Client: What is the target, and where is its site?

Consultant: It is peptide-methionine (S)-S-oxide reductase from Polyporales, an enzyme that repairs oxidized methionine. The site combines aromatic side chains with charged ones, on helices and neighbouring loops.

Client: The target sequence is: MSPPAPTTGTVEVAIFAGGCFWGVEHLFLRHYGPKSTSQGVLETKCGYIGGKAEHANPVYKVVKSGVTDHAEAVRIVFNPEKVSYEKLVEFFFCTHDPTTKDQQGEDFGTQYRSVIFYNSDEQKATAERVKAEIQKKYFDPNGTTIVTDFADARAYPFYDAEEYHQDYFTKNNMDIKCETHKLHWEL

The starting design, a 68-residue minibinder, is: GIFRSLSEEQNLQLLQHMANTAIESGESEDFAADMEDWLADYGDSPDFLAAYEIVMREFEAEVARRAQ

A model of the two together, with the target as the first chain:
């Protein structure tokens, strides 16, 4: 289980679930990571959160089976002076399909659901406002509805995924082009 | 689906790095279990299968070597 987010005055934590955590992590690191032009995201951790309490410290295989209800998620440590939580939420909605309940492309199950795990009342309010703005701008014209849930991250432990699941694509200069995890509109 | 989006060389690079990391972090059994599941899901992809076979051979040899 990861330690609580850092409490220094220069960092903040965001936790997002949007299907396969490799795809979500890769996009955040590529566009806001230390080697990107924009920067502001300091580190990421793929992991599991939001599931049944009896499934503490799960492993990938058990989460992938769907029995735990843990979501595959990415915990992001960021410098809010370089990139705002609002920007990260806007980006999150751009990275995947947020209209499919308990599904992301061909990945089916609660482990692949779209969820924003907020760490404060301020994060919750920002995420709700951004969801409404994104719904109106990008989804209302197509007649589709964002199904992304909000959950209080303070009520759930974040369990780190296995070390071999962390940040391989950016570390290996590997650019991934997949149907679901891509930028769905221009930022 | 990510493995289906990768060439054989990309699959090989990815799987080799994961295998080495799993051995160094003491997660070899978890990685082997994940590889079995990925074979079931992606074994019909020639690019994945070719990389899988190379990596599993190398991985099993290294695990055996360290057990001595």
């Amino acid at each position: 289980m990861s330690p609580p987010a850092p409490t220094t005055g220069t960092v903040e934590v965001a936790i997002f679930a949007g299907g396969c955590f490799w795809g979500v992590e890769h996009l955040f690191l590529r566009h806001y990571g230390p080697k990107s032009t924009s920067q502001g995201v300091l580190e990421t951790k793929c992991g599991y959160i939001g599931g049944k309490a009896e499934h503490a410290n799960p492993v990938y295989k058990v989460v992938k089976s769907g029995v735990t209800d843990h979501a595959e998620a990415v915990r992001i440590v960021f410098n809010p002076e370089k990139v705002s939580y609002e920007k990260l939420v806007e980006f999150f909605f751009c990275t995947h399909d947020p209209t499919t309940k308990d599904q992301q492309g061909e990945d089916f199950g609660t482990q692949y659901r779209s969820v924003i795990f907020y760490n404060s009342d301020e994060q919750k309010a920002t995420a709700e406002r951004v969801k409404a703005e994104i719904q109106k701008k990008y989804f209302d014209p197509n007649g589709t509805t964002i199904v992304t849930d909000f959950a209080d991250a303070r009520a759930y432990p974040f369990y780190d995924a296995e070390e071999y699941h962390q940040d391989y694509f950016t570390k290996n200069n590997m650019d991934i082009k997949c149907e679901t995890h891509k930028l769905h509109w221009e930022l | 689906g990510i493995f289906r989006s990768l060439s054989e060389e990309q699959n090989l690079q990815l799987l080799q790095h994961m295998a080495n990391t799993a051995i160094e972090s003491g997660e070899s059994e978890d990685f082997a279990a994940d590889m079995e599941d990925w074979l079931a899901d992606y074994g019909d992809s020639p690019d994945f299968l070719a990389a899988y076979e190379i990596v599993m051979r190398e991985f099993e040899a290294e695990v055996a070597r360290r057990a001595q």

How do they meet?

Consultant: The binder's opening loop and first two helices lie against target W22, Y60, K61, K64 and the stretch from E162 to K177. Every structure and binding outcome here is computed, with nothing measured in an assay. Each candidate is built on, and compared with, the best design so far, the incumbent.

Client: What's F to H at position 31 likely to do to binding?

Consultant: Likely diminish it. In the binder's second helix, H31 keeps both the contact and the backbone hydrogen bond that F31 makes with target Y164. The contacts don't explain the loss, though a smaller, more polar ring may suit this spot less.

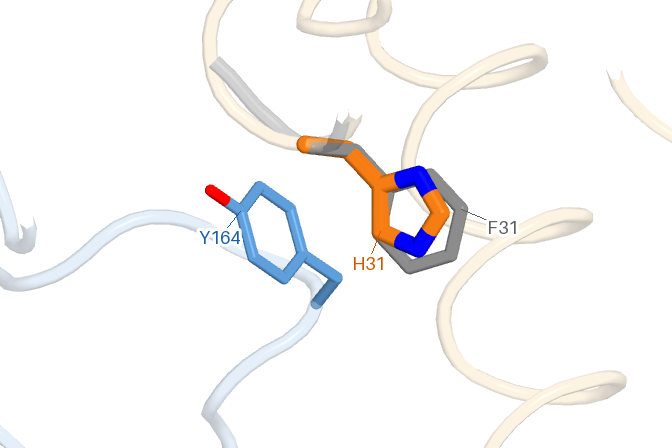
F to H at position 31 beside target Y164, with the old side chain gray, the new one orange and target residues blue. The close-ups each come from a single predicted structure, whose polar contacts are dashed; a bond that most other predictions lack is treated as absent in the text.

Client: Do F to W at position 31, D to F at 34 and W to I at 38 make this a weaker binder?

Consultant: Yes, far weaker by prediction. Binder W31 loses the backbone hydrogen bond to target Y164. F34 reaches target W22 but cannot make D34's hydrogen bonds to Y164 and H165, while I38 gives up W38's hold on target W22, Y60 and H165. Binder D37's salt bridge to target K61 also goes. No one substitution can be singled out.

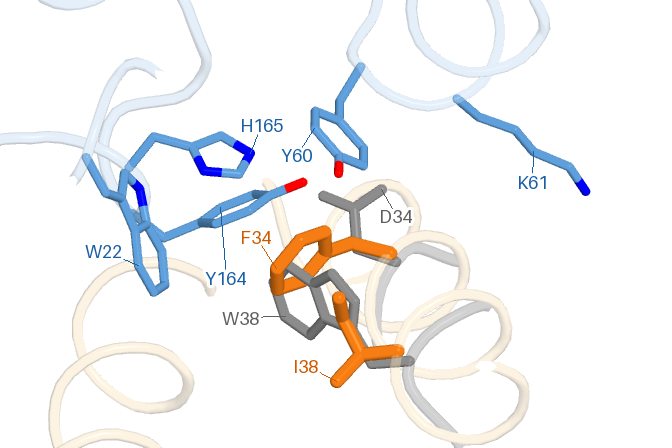
D to F at position 34 and W to I at 38, with target W22, Y60, K61, Y164 and H165.

Client: Predict the outcome of F to G at position 3 on complex formation.

Consultant: It is predicted to be disfavoured. F3, in the binder's opening loop, rests against target W22, whereas glycine makes no lasting contact. Binder W38 also leaves target H165. Removing the ring probably uncovers hydrophobic surface and loosens the loop.

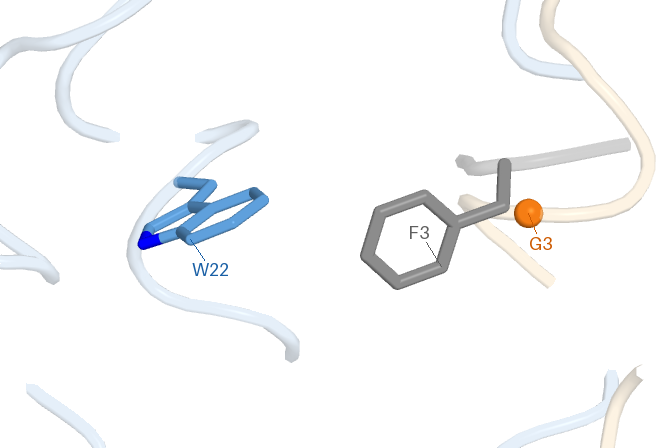
F to G at position 3, with target W22.

Client: What's F to Y at position 31 likely to do?

Consultant: Likely next to nothing, so the incumbent stays. Binder Y31 keeps the same contact and backbone hydrogen bond with target Y164. Unlike histidine, tyrosine preserves the six-membered ring, which may be what matters.

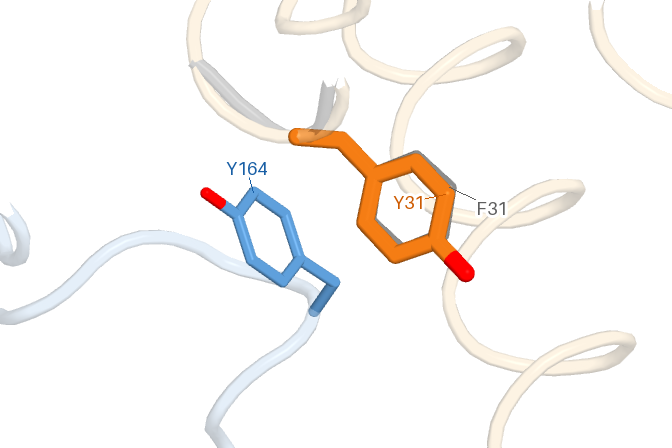
F to Y at position 31, with target Y164.

Client: Do I to L at position 2, A to L at 22 and E to N at 27 weaken binding?

Consultant: Yes, greatly, in the prediction, and no reliable bound arrangement emerges. In the incumbent, binder I2 touches target W22 and F169, A22 sits against target Y164, and E27 hydrogen-bonds to the backbone of target E163. Leucine may crowd position 22, but the three changes can't be separated.

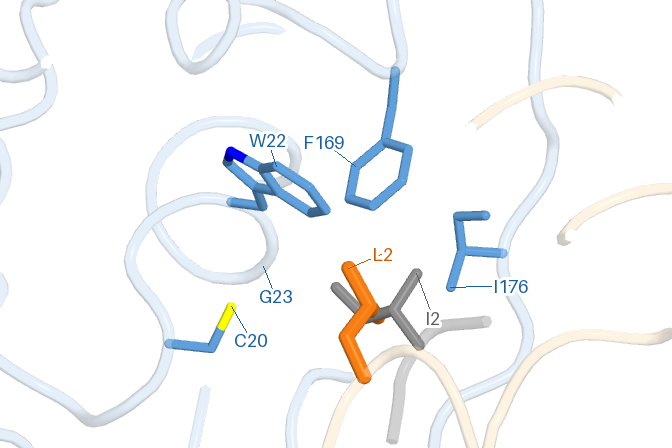
I to L at position 2, with target C20, W22, G23, F169 and I176.

Client: How would F to P at position 3, F to M at 31 and D to N at 37 affect complex formation?

Consultant: They are predicted to disfavour it. Binder position 3 moves from target W22 to F169, while M31 still meets target Y164. Neutral N37 touches target K64 but forfeits the salt bridge to K61. Either the lost rings or the lost charge could contribute.

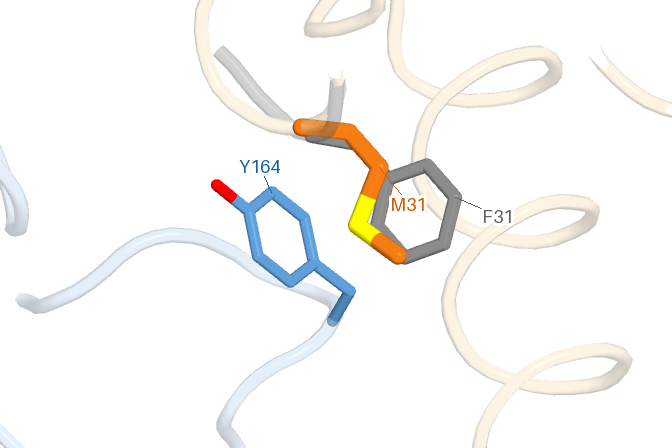
F to M at position 31, with target Y164.

Client: What's M to Y at position 18 likely to do to binding?

Consultant: Likely diminish it sharply, with no dependable placement of the binder. M18, on the binder's first helix, fits against target W22 and Y164. A flexible methionine can presumably adapt to that space where a rigid ring cannot.

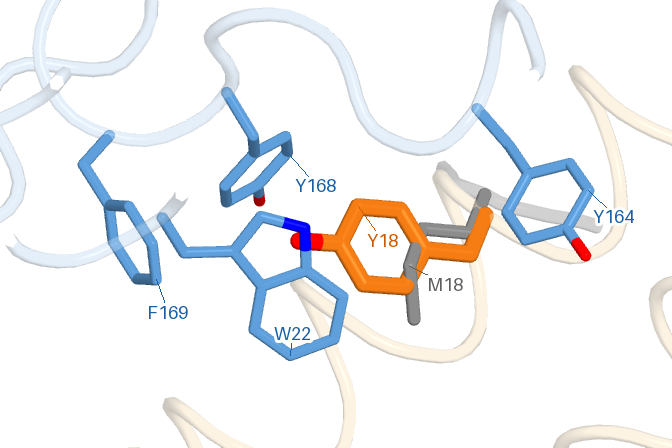
M to Y at position 18, with target W22, Y164, Y168 and F169.

Client: Do F to Q at position 3, D to E at 30 and F to R at 31 make a weaker binder?

Consultant: Yes, a much weaker one is expected, and its position on the target is uncertain. The binder rings that meet target W22 and Y164 both become polar side chains, and E30 retains a negative charge where D30 lies near target E162. Losing hydrophobic contact is a plausible cause, though nothing isolates it.

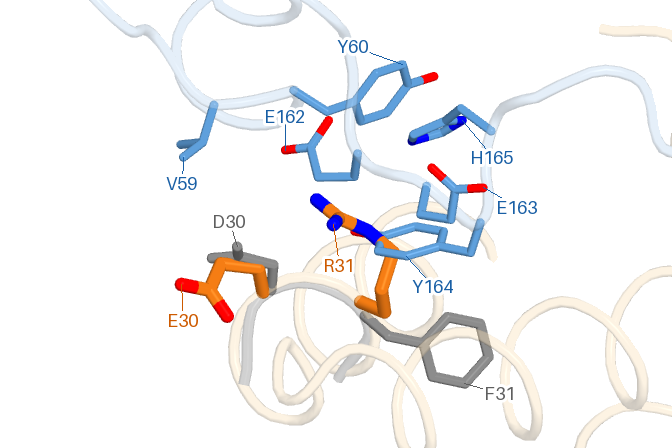
D to E at position 30 and F to R at 31, laid onto the incumbent's pose, with target V59, Y60 and E162 through H165.

Client: Predict the outcome of T to S at position 21, S to Y at 25 and D to Y at 37.

Consultant: Complex formation is predicted to be disfavoured. Binder S21 keeps target Y164 but loses E163, and Y25 touches E163 just as serine does. Y37 lies against target K61 and K64 without D37's salt bridge. The added bulk may not repay those losses.

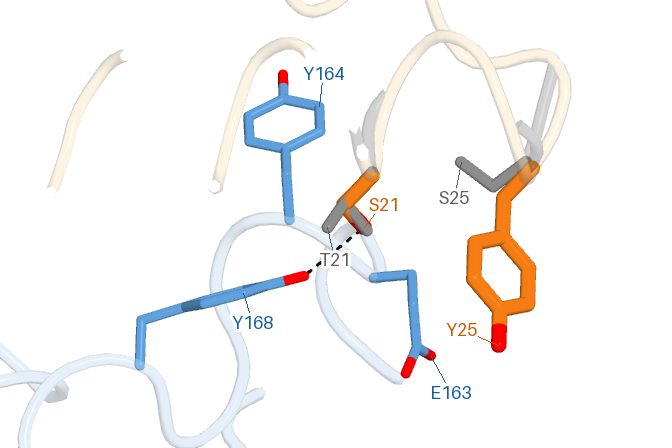
T to S at position 21 and S to Y at 25, with target E163, Y164 and Y168.

Client: What are S to G at position 5, M to A at 18 and E to W at 27 likely to do?

Consultant: Likely diminish binding. Binder G5 and W27 lose hydrogen bonds to the target backbone, at K177 and E163 respectively, and A18 trades target W22 for Y168. New contacts elsewhere, including a salt bridge from binder R4 to target E106, apparently don't compensate.

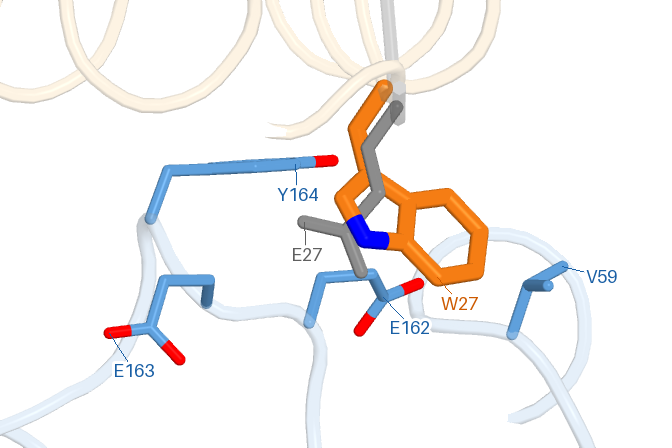
E to W at position 27, with target V59, E162, E163 and Y164.

Client: Does M to W at position 18 weaken binding?

Consultant: Yes, by a wide predicted margin. Binder W18 still touches target W22 and Y164 and even adds a hydrogen bond to the Y164 backbone, so the contacts don't account for it. Given the tyrosine result, I infer that this space accommodates large rings poorly.

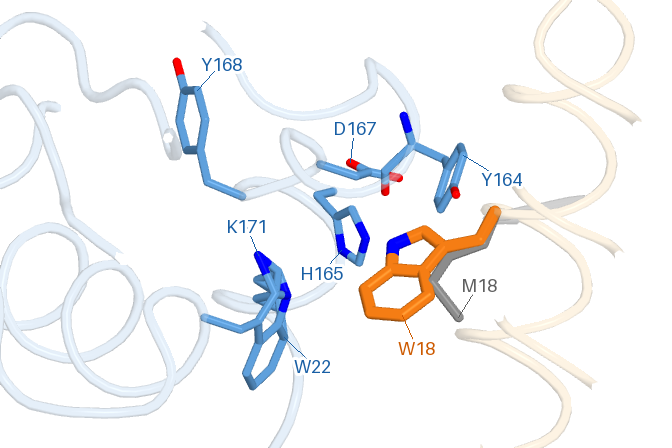
M to W at position 18, with target W22, Y164, H165, D167, Y168 and K171.

Client: What would A to F at position 22 do to complex formation?

Consultant: It is predicted to be strongly disfavoured, and no trustworthy complex emerges. Binder A22 sets just a methyl group against target Y164. Phenylalanine probably finds no room, which also fits the earlier candidate carrying leucine here.

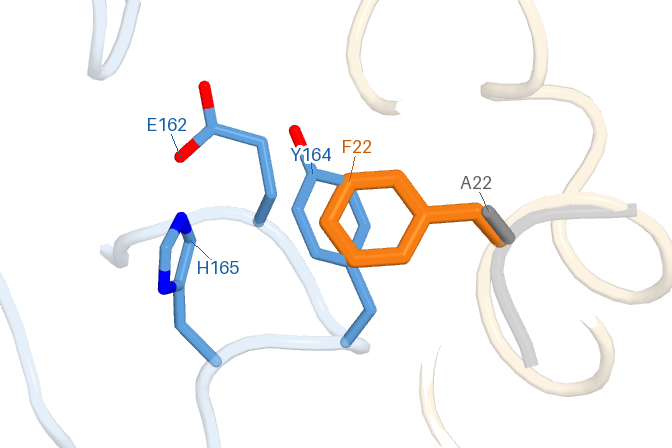
A to F at position 22, laid onto the incumbent's pose, with target E162, Y164 and H165.

Client: What's D to Y at position 30 likely to do to binding?

Consultant: Likely enhance it, and this candidate becomes the incumbent. Binder D30 holds a negative charge near target E162. Y30 removes that charge, lies against target V59, E162 and Y164, and keeps the backbone hydrogen bond to Y164. Elsewhere, binder Q10 gains a hydrogen bond to the backbone of target D175. Less repulsion and broader contact probably both help.

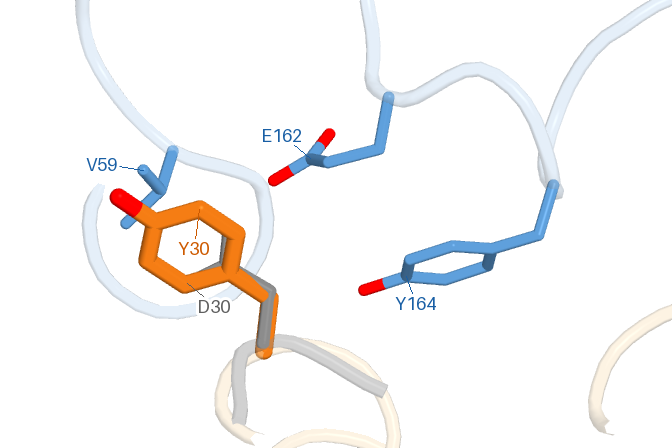
D to Y at position 30, with target V59, E162 and Y164.

Client: Do I to V at position 2, Q to E at 10 and T to V at 21 make a weaker binder?

Consultant: No, a stronger one by prediction, so all three join Y30 in the incumbent. Binder V2 keeps target W22 and F169 but loses I176 and C178. E10 keeps target M174 without the bond to D175, and V21 keeps target E163 and Y164 but loses Y168. These mostly lost contacts don't explain the gain. Valine may suit the Y164 ring better than polar threonine, but the credit can't be divided.

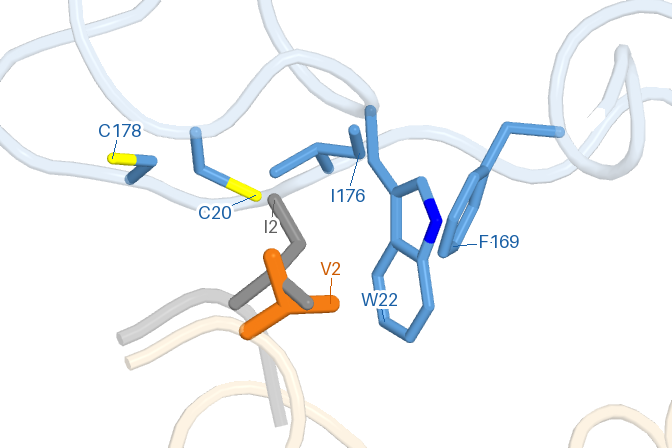
I to V at position 2, with target C20, W22, F169, I176 and C178.

Client: Predict the outcome of E to D at position 27.

Consultant: Complex formation is predicted to be essentially unaffected, so E27 stays. The shorter binder D27 keeps target Y164 but loses E162 and the hydrogen bond to the E163 backbone. That bond seems dispensable, or is offset by new contacts from binder S5 and D37 to target C178 and K64.

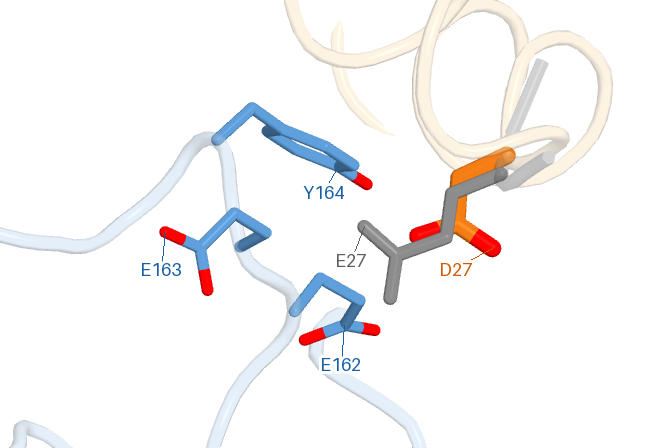
E to D at position 27, with target E162, E163 and Y164.

Client: What's L to F at position 14 likely to do to binding?

Consultant: Likely enhance it, and the substitution is kept. L14, on the binder's first helix, touches target Y168 and F169. F14 keeps both, reaches target W22 and adds a backbone hydrogen bond to Y168. Binder M18 leaves W22, and S5 loses its hydrogen bond to target K177, but the ring probably fills this aromatic cluster well enough to compensate.

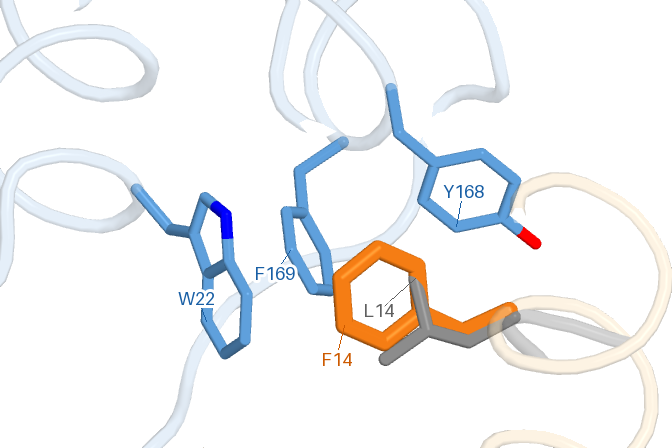
L to F at position 14, with target W22, Y168 and F169.

Client: Which design is best overall?

Consultant: That last incumbent, carrying V2, E10, F14, V21 and Y30. It is predicted to bind far better than the start, with a confidently modelled interface.

Its sequence is: GVFRSLSEEENLQFLQHMANVAIESGESEYFAADMEDWLADYGDSPDFLAAYEIVMREFEAEVARRAQ

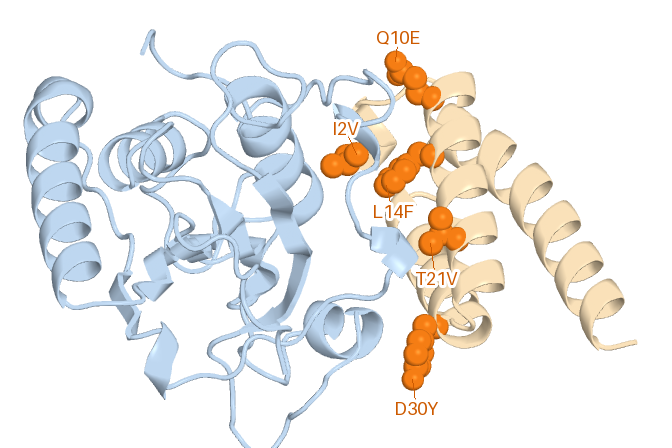
The final complex, with the target pale blue, the binder pale orange and side chains that differ from the start as orange spheres.

Client: What does this target want from a binder?

Consultant: The predictions favour hydrophobic cover for its aromatic residues. That means phenylalanine at binder position 3 against target W22, and at 14 against W22, Y168 and F169. Around target Y164, they favour flexible methionine at binder position 18, small alanine at 22, tyrosine at 30, and phenylalanine or tyrosine at 31. Position 27 accepts either acidic residue.

Binder V2, E10 and V21 are supported only as a set. D34's hydrogen bond to target Y164, W38's contacts with target W22, Y60 and H165, and D37's salt bridge to target K61 look worth keeping, though each is changed only alongside others.

The predictions argue against large rings at binder positions 18 and 22, glycine at 3, histidine at 31, and a negative charge at 30 beside target E162.